Engineer: The surface our minibinder covers, on a putative acetyltransferase, takes in a glycine-containing loop, several arginines and a helical patch of alanines and leucines.

The target sequence is: MLRTLQETELQTAQDFRYAMMDECGMTCHLLPDWRERTAEIYADMYRRGEGMHVGWVEDGRVVGTAGAMIRTDFPFNTLKGGCYGWIMDVYVQPEWRGRGIARRVTQSALDWLRARDVAIIKLVASDQAMALGLYERMGFQRTNDMRFVPTAAPGCA

The starting binder is: SDEDDDATVTVSRKDGEVTFTFTYNGITITLTLKSSSAKKISPEQAAELAKELLQKLKEAGVENPEEAVELFLDGLDDIFGYVNVI

Folding the sequences together gives this model.
Amino acid sequence: MLRTLQETELQTAQDFRYAMMDECGMTCHLLPDWRERTAEIYADMYRRGEGMHVGWVEDGRVVGTAGAMIRTDFPFNTLKGGCYGWIMDVYVQPEWRGRGIARRVTQSALDWLRARDVAIIKLVASDQAMALGLYERMGFQRTNDMRFVPTAAPGCA
Amino acid sequence: SDEDDDATVTVSRKDGEVTFTFTYNGITITLTLKSSSAKKISPEQAAELAKELLQKLKEAGVENPEEAVELFLDGLDDIFGYVNVI
Repeated sequence: MLRTLQETELQTAQDFRYAMMDECGMTCHLLPDWRERTAEIYADMYRRGEGMHVGWVEDGRVVGTAGAMIRTDFPFNTLKGGCYGWIMDVYVQPEWRGRGIARRVTQSALDWLRARDVAIIKLVASDQAMALGLYERMGFQRTNDMRFVPTAAPGCA
Repeated sequence: SDEDDDATVTVSRKDGEVTFTFTYNGITITLTLKSSSAKKISPEQAAELAKELLQKLKEAGVENPEEAVELFLDGLDDIFGYVNVI
């Protein structure tokens, strides 16, 4: 069952981010105060009405999420007043995978942003989501995002 | 209706093969790939699975087999593509 999460429920999204990073062996990249910093980001976007998380609920529990946020950018006419939509925090608990929950929560976040008339909606996809074409099947188009990494990141132990 | 469709994909690995079990409205279809990993799938492998599934659904008399394949791909998205990092 799909619903919007209250701000007081967003610890679940933080727990899911930790679980995702743990699955990838990447928890050593989390700053010591990352939960507090993330909570401030979530509180600010909820206060301004410029973001939300959706949750998929099974047996009274949130088992999958997606987040939506409106972000400031340069004031081009293609950005409708200098902002764009961002989709983040997509995760489905392992026990609930294989049911199409990721697409449903992501579509709900996308619909929330579309209702707010942002001209461009962006995300960063994992290598496997790119390979499967998940977001392309939802109507996203690949772009020429390029990154320069000044210093090689240390691996996690 | 489309809202009543029940679709689940599970993945298991044995002896260098990865088996996908697709359950759709009480019908069970299995698909197998030779692979070293149950955690990664190539675009070519996903397309091959979808093509084989479509044929098996048609042979089983499924009314809307293309819609069932879309639900299968949604299930693969959970399993392999669930991660989206800020």

Analyst: Every complex here is a computed model, and every outcome a prediction rather than a measurement. All replacements are in the binder. It has 86 residues, so any higher number belongs to the target.

Engineer: The first candidate has L76Q, F80M and Y82F, in the binder's second helix. L76 rests on target L132 and F80 on Q128, while Y82 hydrogen-bonds to target E23 and touches Y91 and R97. What's the predicted verdict: help, hindrance or neither?

Analyst: A large hindrance, so the start remains the working design. Q76 and M80 make no stable contact, and F82 moves to target S126, Q128, A129 and L132. Losing the leucine's packing or the tyrosine's hydroxyl may unseat the helix.

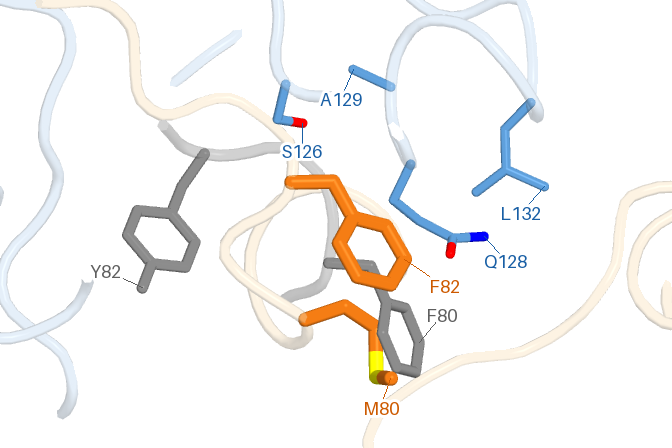
Y82F and F80M near target S126, Q128 and L132, with the old binder laid onto the new pose, old side chains gray, new ones orange and target residues blue. In every panel, a dashed line is a polar contact in that particular model; a bond that most other predictions lack is treated as absent in the text.

Engineer: Next are P43E, V83R and I86Q. P43, in the first helix, touches target A131. In the tail, V83 meets target M20 and bonds through its backbone to S126, and I86 lies against target W86 and M88. What's the modelled effect on binding?

Analyst: Positive, and all three enter the working design. R83 keeps the S126 bond and forms a salt bridge with target E23, which may outweigh having positive R97 nearby. E43 still touches A131, Q86 makes little contact, and binder G81 gains a backbone hydrogen bond to S126. The credit can't be divided.

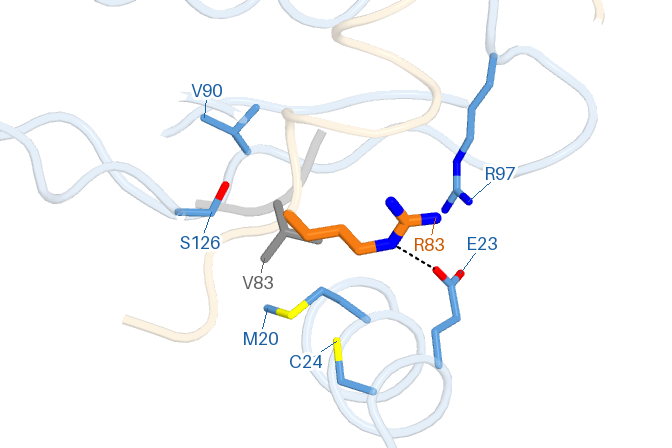
V83R among target M20, E23, R97 and S126.

Engineer: Take E43L, F80H and G81T, where the old residues contact target A131, Q128 and S126 respectively. Which bin does the prediction choose: stronger binder, weaker binder or no change?

Analyst: Weaker binder, by far. H80 touches Q128 and L132, but L43 and T81 only graze the target. The bond from position 81 to S126 disappears, and binder I79 leaves target R97 and G98, suggesting that the helix end sits differently.

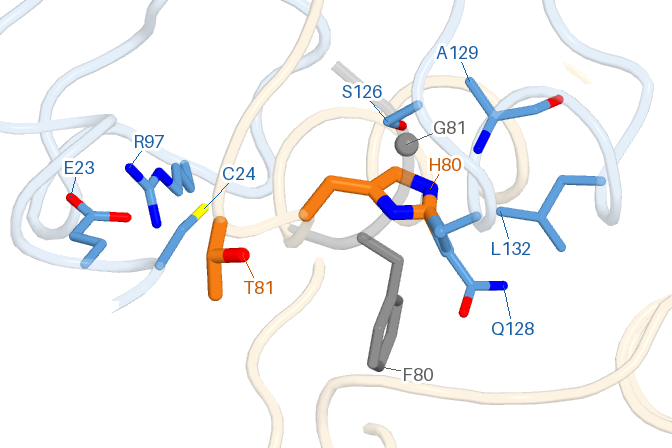
G81T and F80H near target R97, S126 and Q128, with the old binder laid onto the new pose.

Engineer: Now E70D, D74G and D78Y. E70 brushes target R103, and D74 forms salt bridges with R103 and R137. D78 hydrogen-bonds to the target backbone from G98 through A102. Which way is binding expected to move?

Analyst: Sharply downward, with no reliable placement of the binder. Where that target loop enters a helix, backbone NH groups can cradle a small carboxylate. Tyrosine probably can't fit, and glycine can't supply D74's salt bridges.

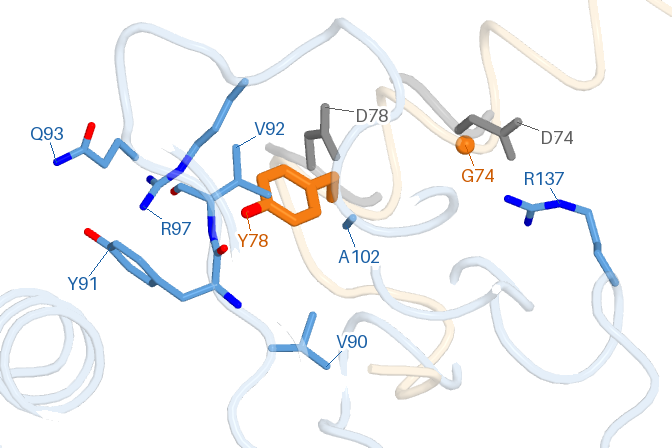
D78Y and D74G, laid onto the earlier design's pose, near target R97, A102 and R137.

Engineer: E70S and D78N alter the same light contact with target R103 and the same bonds to the loop. Are they predicted to help, hinder or do neither?

Analyst: Hinder, greatly, and again the binder's position is uncertain. Asparagine is about the size of aspartate, so I infer that the loop wants the negative charge too, though E70S may contribute.

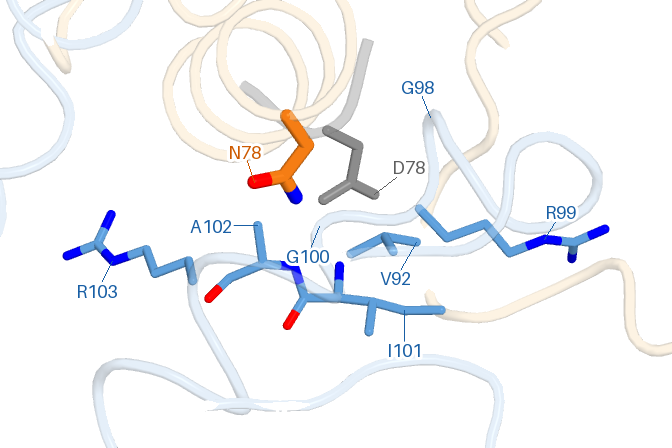
D78N, laid onto the earlier design's pose, beside target G98 through R103.

Engineer: Consider K40R, D74E and D77G. K40, in a loop, touches target Q128, and D74 pairs with R103 and R137. D77 pairs with R137 and lies against L132 and L134. The predicted effect?

Analyst: Negative. R40 retains Q128 and E74 retains R103, but both salt bridges to R137 vanish, and binder L76 leaves target L132. That side of the helix probably loses its tether, and glycine may also loosen the helix itself.

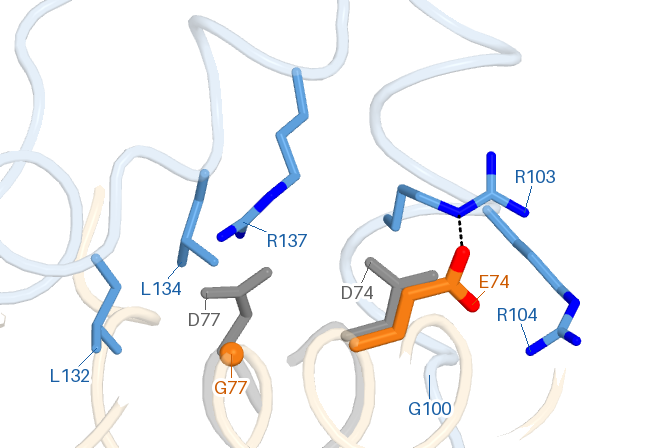
D74E and D77G facing target R103, L134 and R137.

Engineer: D77Q and G81V replace that aspartate, paired with target R137, and the glycine bonded to target S126. Would you sort this as a predicted stronger binder, weaker binder or no change?

Analyst: Weaker binder. Q77 still touches L134 but, being neutral, forms no salt bridge. V81 reaches A129 and loses the S126 bond. Either lost polar contact could account for it.

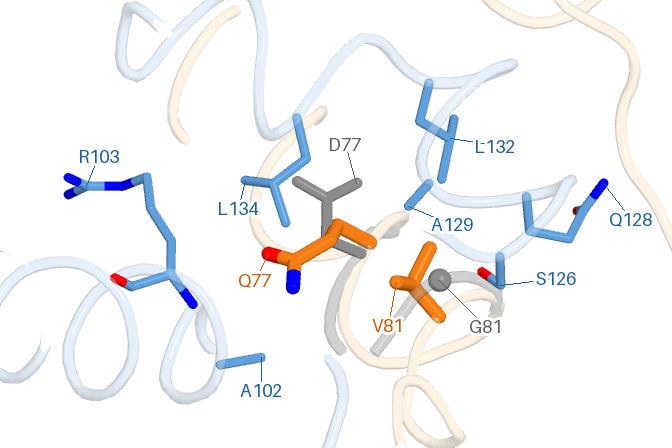
D77Q and G81V near target S126, A129 and L134.

Engineer: What about D78T and N84E? D78 holds the target's loop backbone, and N84, in the tail, skims target M20 and V124. Where does modelled binding go?

Analyst: Far downward, without a trustworthy complex to inspect. Threonine is uncharged and branches near its backbone, so it probably can't reproduce the carboxylate's hydrogen bonds.

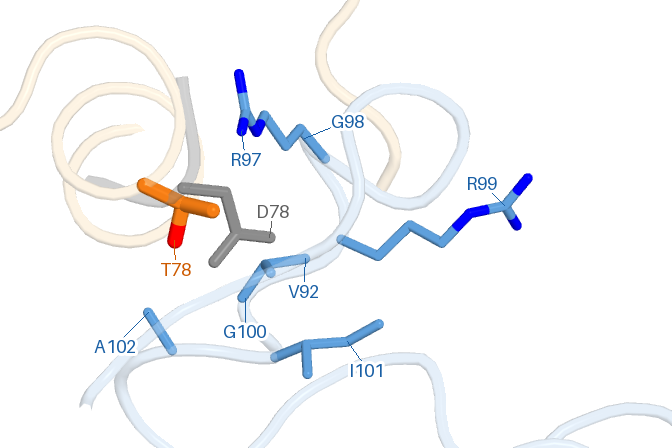
D78T, laid onto the earlier design's pose, beside target R97 through A102.

Engineer: Then S42W and D78W. S42 is a loop residue just reaching target A131, and D78 sits against R97 and G100 as it bonds to the loop. Your verdict from the predictions?

Analyst: A large hindrance, and no dependable binding arrangement emerges. Tryptophan is presumably too bulky for the aspartate's niche and lacks its charge. Each D78 replacement comes with other changes, but their shared result points to that position.

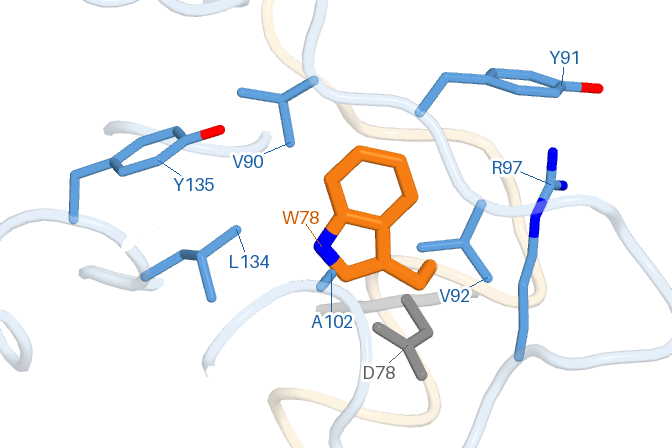
D78W with target Y91, R97, A102 and Y135.

Engineer: Here are F80L, G81I and N84D. F80 leans on target Q128, G81 bonds to S126, and N84 lightly touches target M20 and V124. A verdict on the computed effect?

Analyst: Negative. Yet L80 touches Q128 and L132, I81 meets A129 and L134, and D84 bonds to the backbone of D127 and Q128. Repulsion between binder D84 and target D127, or losing the phenylalanine ring, may outweigh those gains.

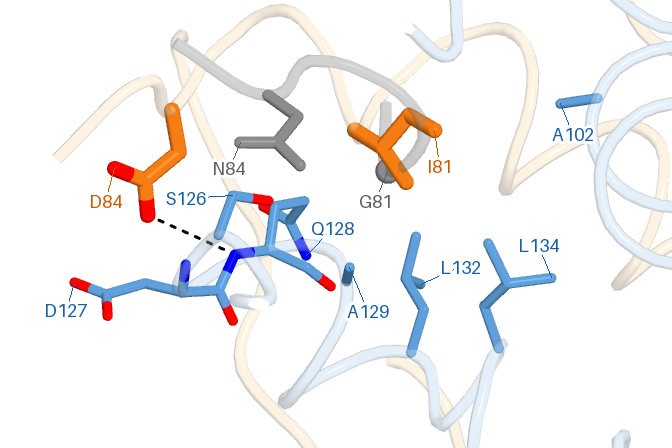
G81I and N84D near target D127, Q128, A129 and L134.

Engineer: With E70A and I79M, we change the glutamate that brushes target R103 and the isoleucine lying on R97 and G98. Is the expected binder stronger, weaker or unchanged?

Analyst: Weaker. A70 has no lasting contact, M79 keeps only G98, and binder G81 loses its bond to target S126. Flexible methionine may brace the helix less well against R97.

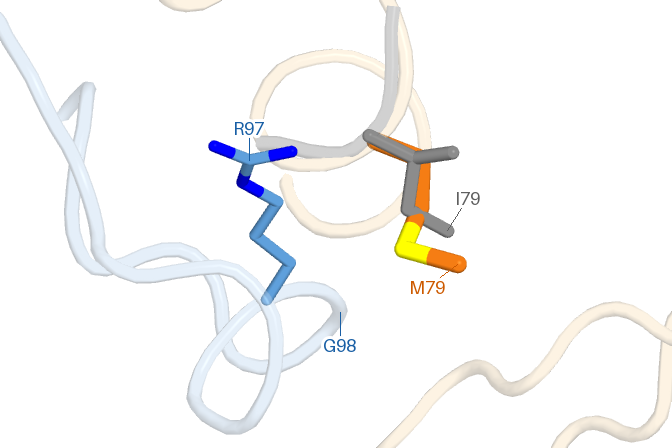
I79M beside target R97 and G98.

Engineer: Now I79H and G81I. Again I79 lies on target R97 and G98, and G81 bonds to S126. Which direction does predicted binding take?

Analyst: Upward, so both join the working design. H79 keeps R97 and G98. I81 retains the backbone bond while settling against A129 and L134, plausibly covering nonpolar surface that glycine leaves bare. G81I also appears in a losing candidate, so its companions evidently matter, and neither replacement gets sole credit.

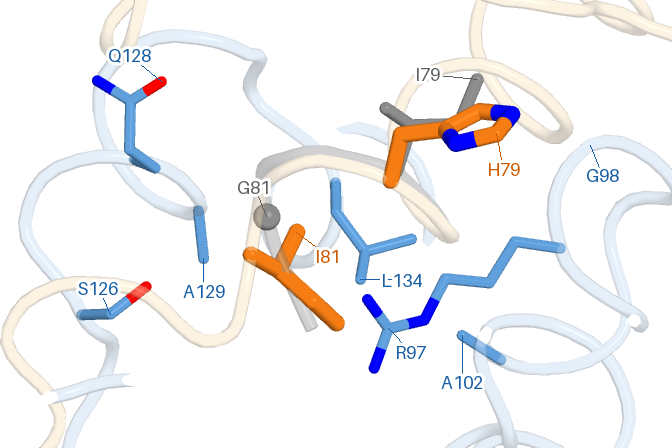
G81I and I79H with target R97, G98, S126, A129 and L134.

Engineer: On that design come T8L and F80Q. T8, in the first strand, grazes target G98 and R99, and F80 now only skims Q128 and L132. A predicted help, hindrance or neither?

Analyst: A hindrance. L8 rests on G98 and R99, while Q80 hydrogen-bonds to Q128 and touches L132. These added contacts don't explain the decline.

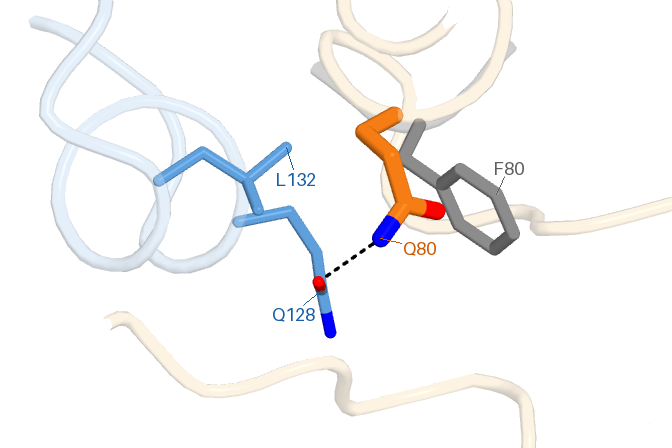
F80Q beside target Q128 and L132.

Engineer: Suppose S42T accompanies F80Q. S42 just reaches target A131, and F80 has the same light contacts. What's the expected effect?

Analyst: Negative. T42 remains marginal and Q80 finds no steady partner. Binder K40 gains a salt bridge to target D127, but I81 loses S126 and A129, and E43 loses A131, which may cost more.

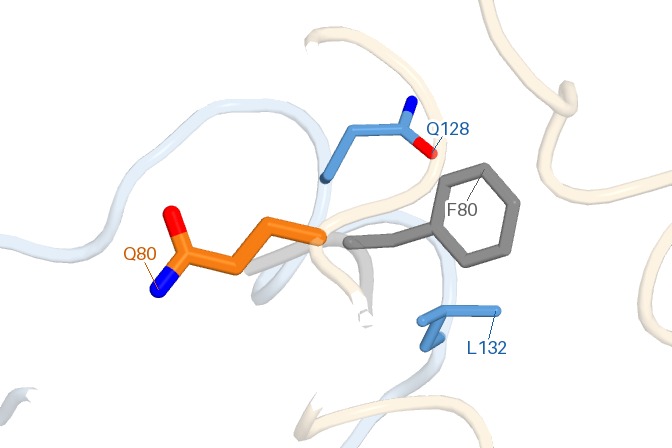
F80Q in the S42T candidate, with target Q128 and L132.

Engineer: And T23D with F80Q? Binder T23, in the second strand, has no stable target contact, while F80 skims Q128 and L132. Which predicted bin: stronger, weaker or no change?

Analyst: Weaker. D23 stays off the target and Q80 bonds to Q128. Despite new salt bridges elsewhere, I81 again loses S126 and A129, and Y82 leaves Y91. All three F80Q candidates decline, so phenylalanine may support the binder's own shape, though no candidate changes it alone.

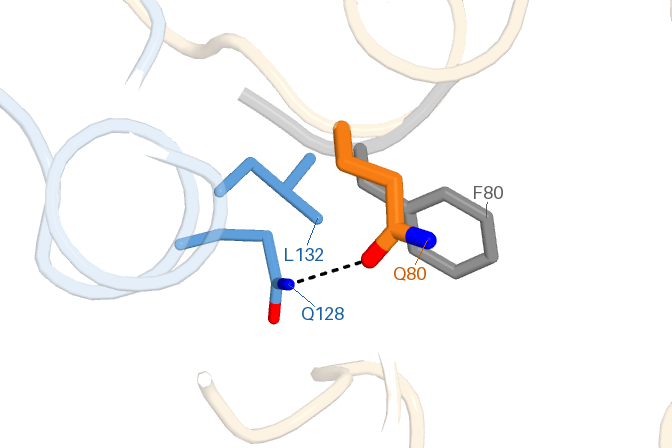
F80Q in the T23D candidate, with target Q128 and L132.

Engineer: Which design comes out best overall?

Analyst: The one carrying P43E, I79H, G81I, V83R and I86Q. It is predicted to bind far better than the start, and its interface is modelled with confidence.

Its sequence is: SDEDDDATVTVSRKDGEVTFTFTYNGITITLTLKSSSAKKISEEQAAELAKELLQKLKEAGVENPEEAVELFLDGLDDHFIYRNVQ

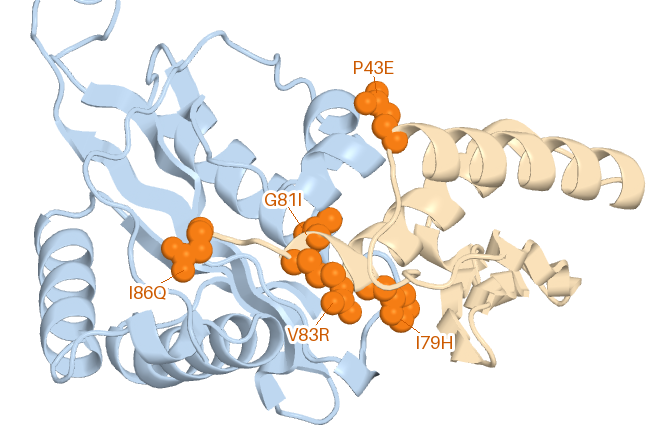
The whole final complex, with the target pale blue, the binder pale orange and side chains that differ from the start as orange spheres.

Engineer: So what does this target want from a binder?

Analyst: Above all, the predictions favor aspartate at binder position 78, accepting hydrogen bonds from the target backbone between G98 and A102. They also favor aspartates at 74 and 77, facing target R103 and R137.

Around those charges, the favored design puts binder L76 on target L132, H79 on R97 and G98, and nonpolar I81 on A129 and L134 with its backbone bonded to S126. Binder Y82 lies among target M20, Y91 and R97 and bonds to the backbone of V92. The backbones of binder V9 and I41 hold target G98 and Q128. R83 arrives in an improving candidate, but its salt bridge isn't among the final contacts.

The predictions disfavor candidates that put a neutral or bulky residue at 78, remove the charge at 77 or replace F80, although those changes always come with others. Extra contacts alone aren't enough: the favored packing leaves the helix's salt bridges and backbone hydrogen bonds in place.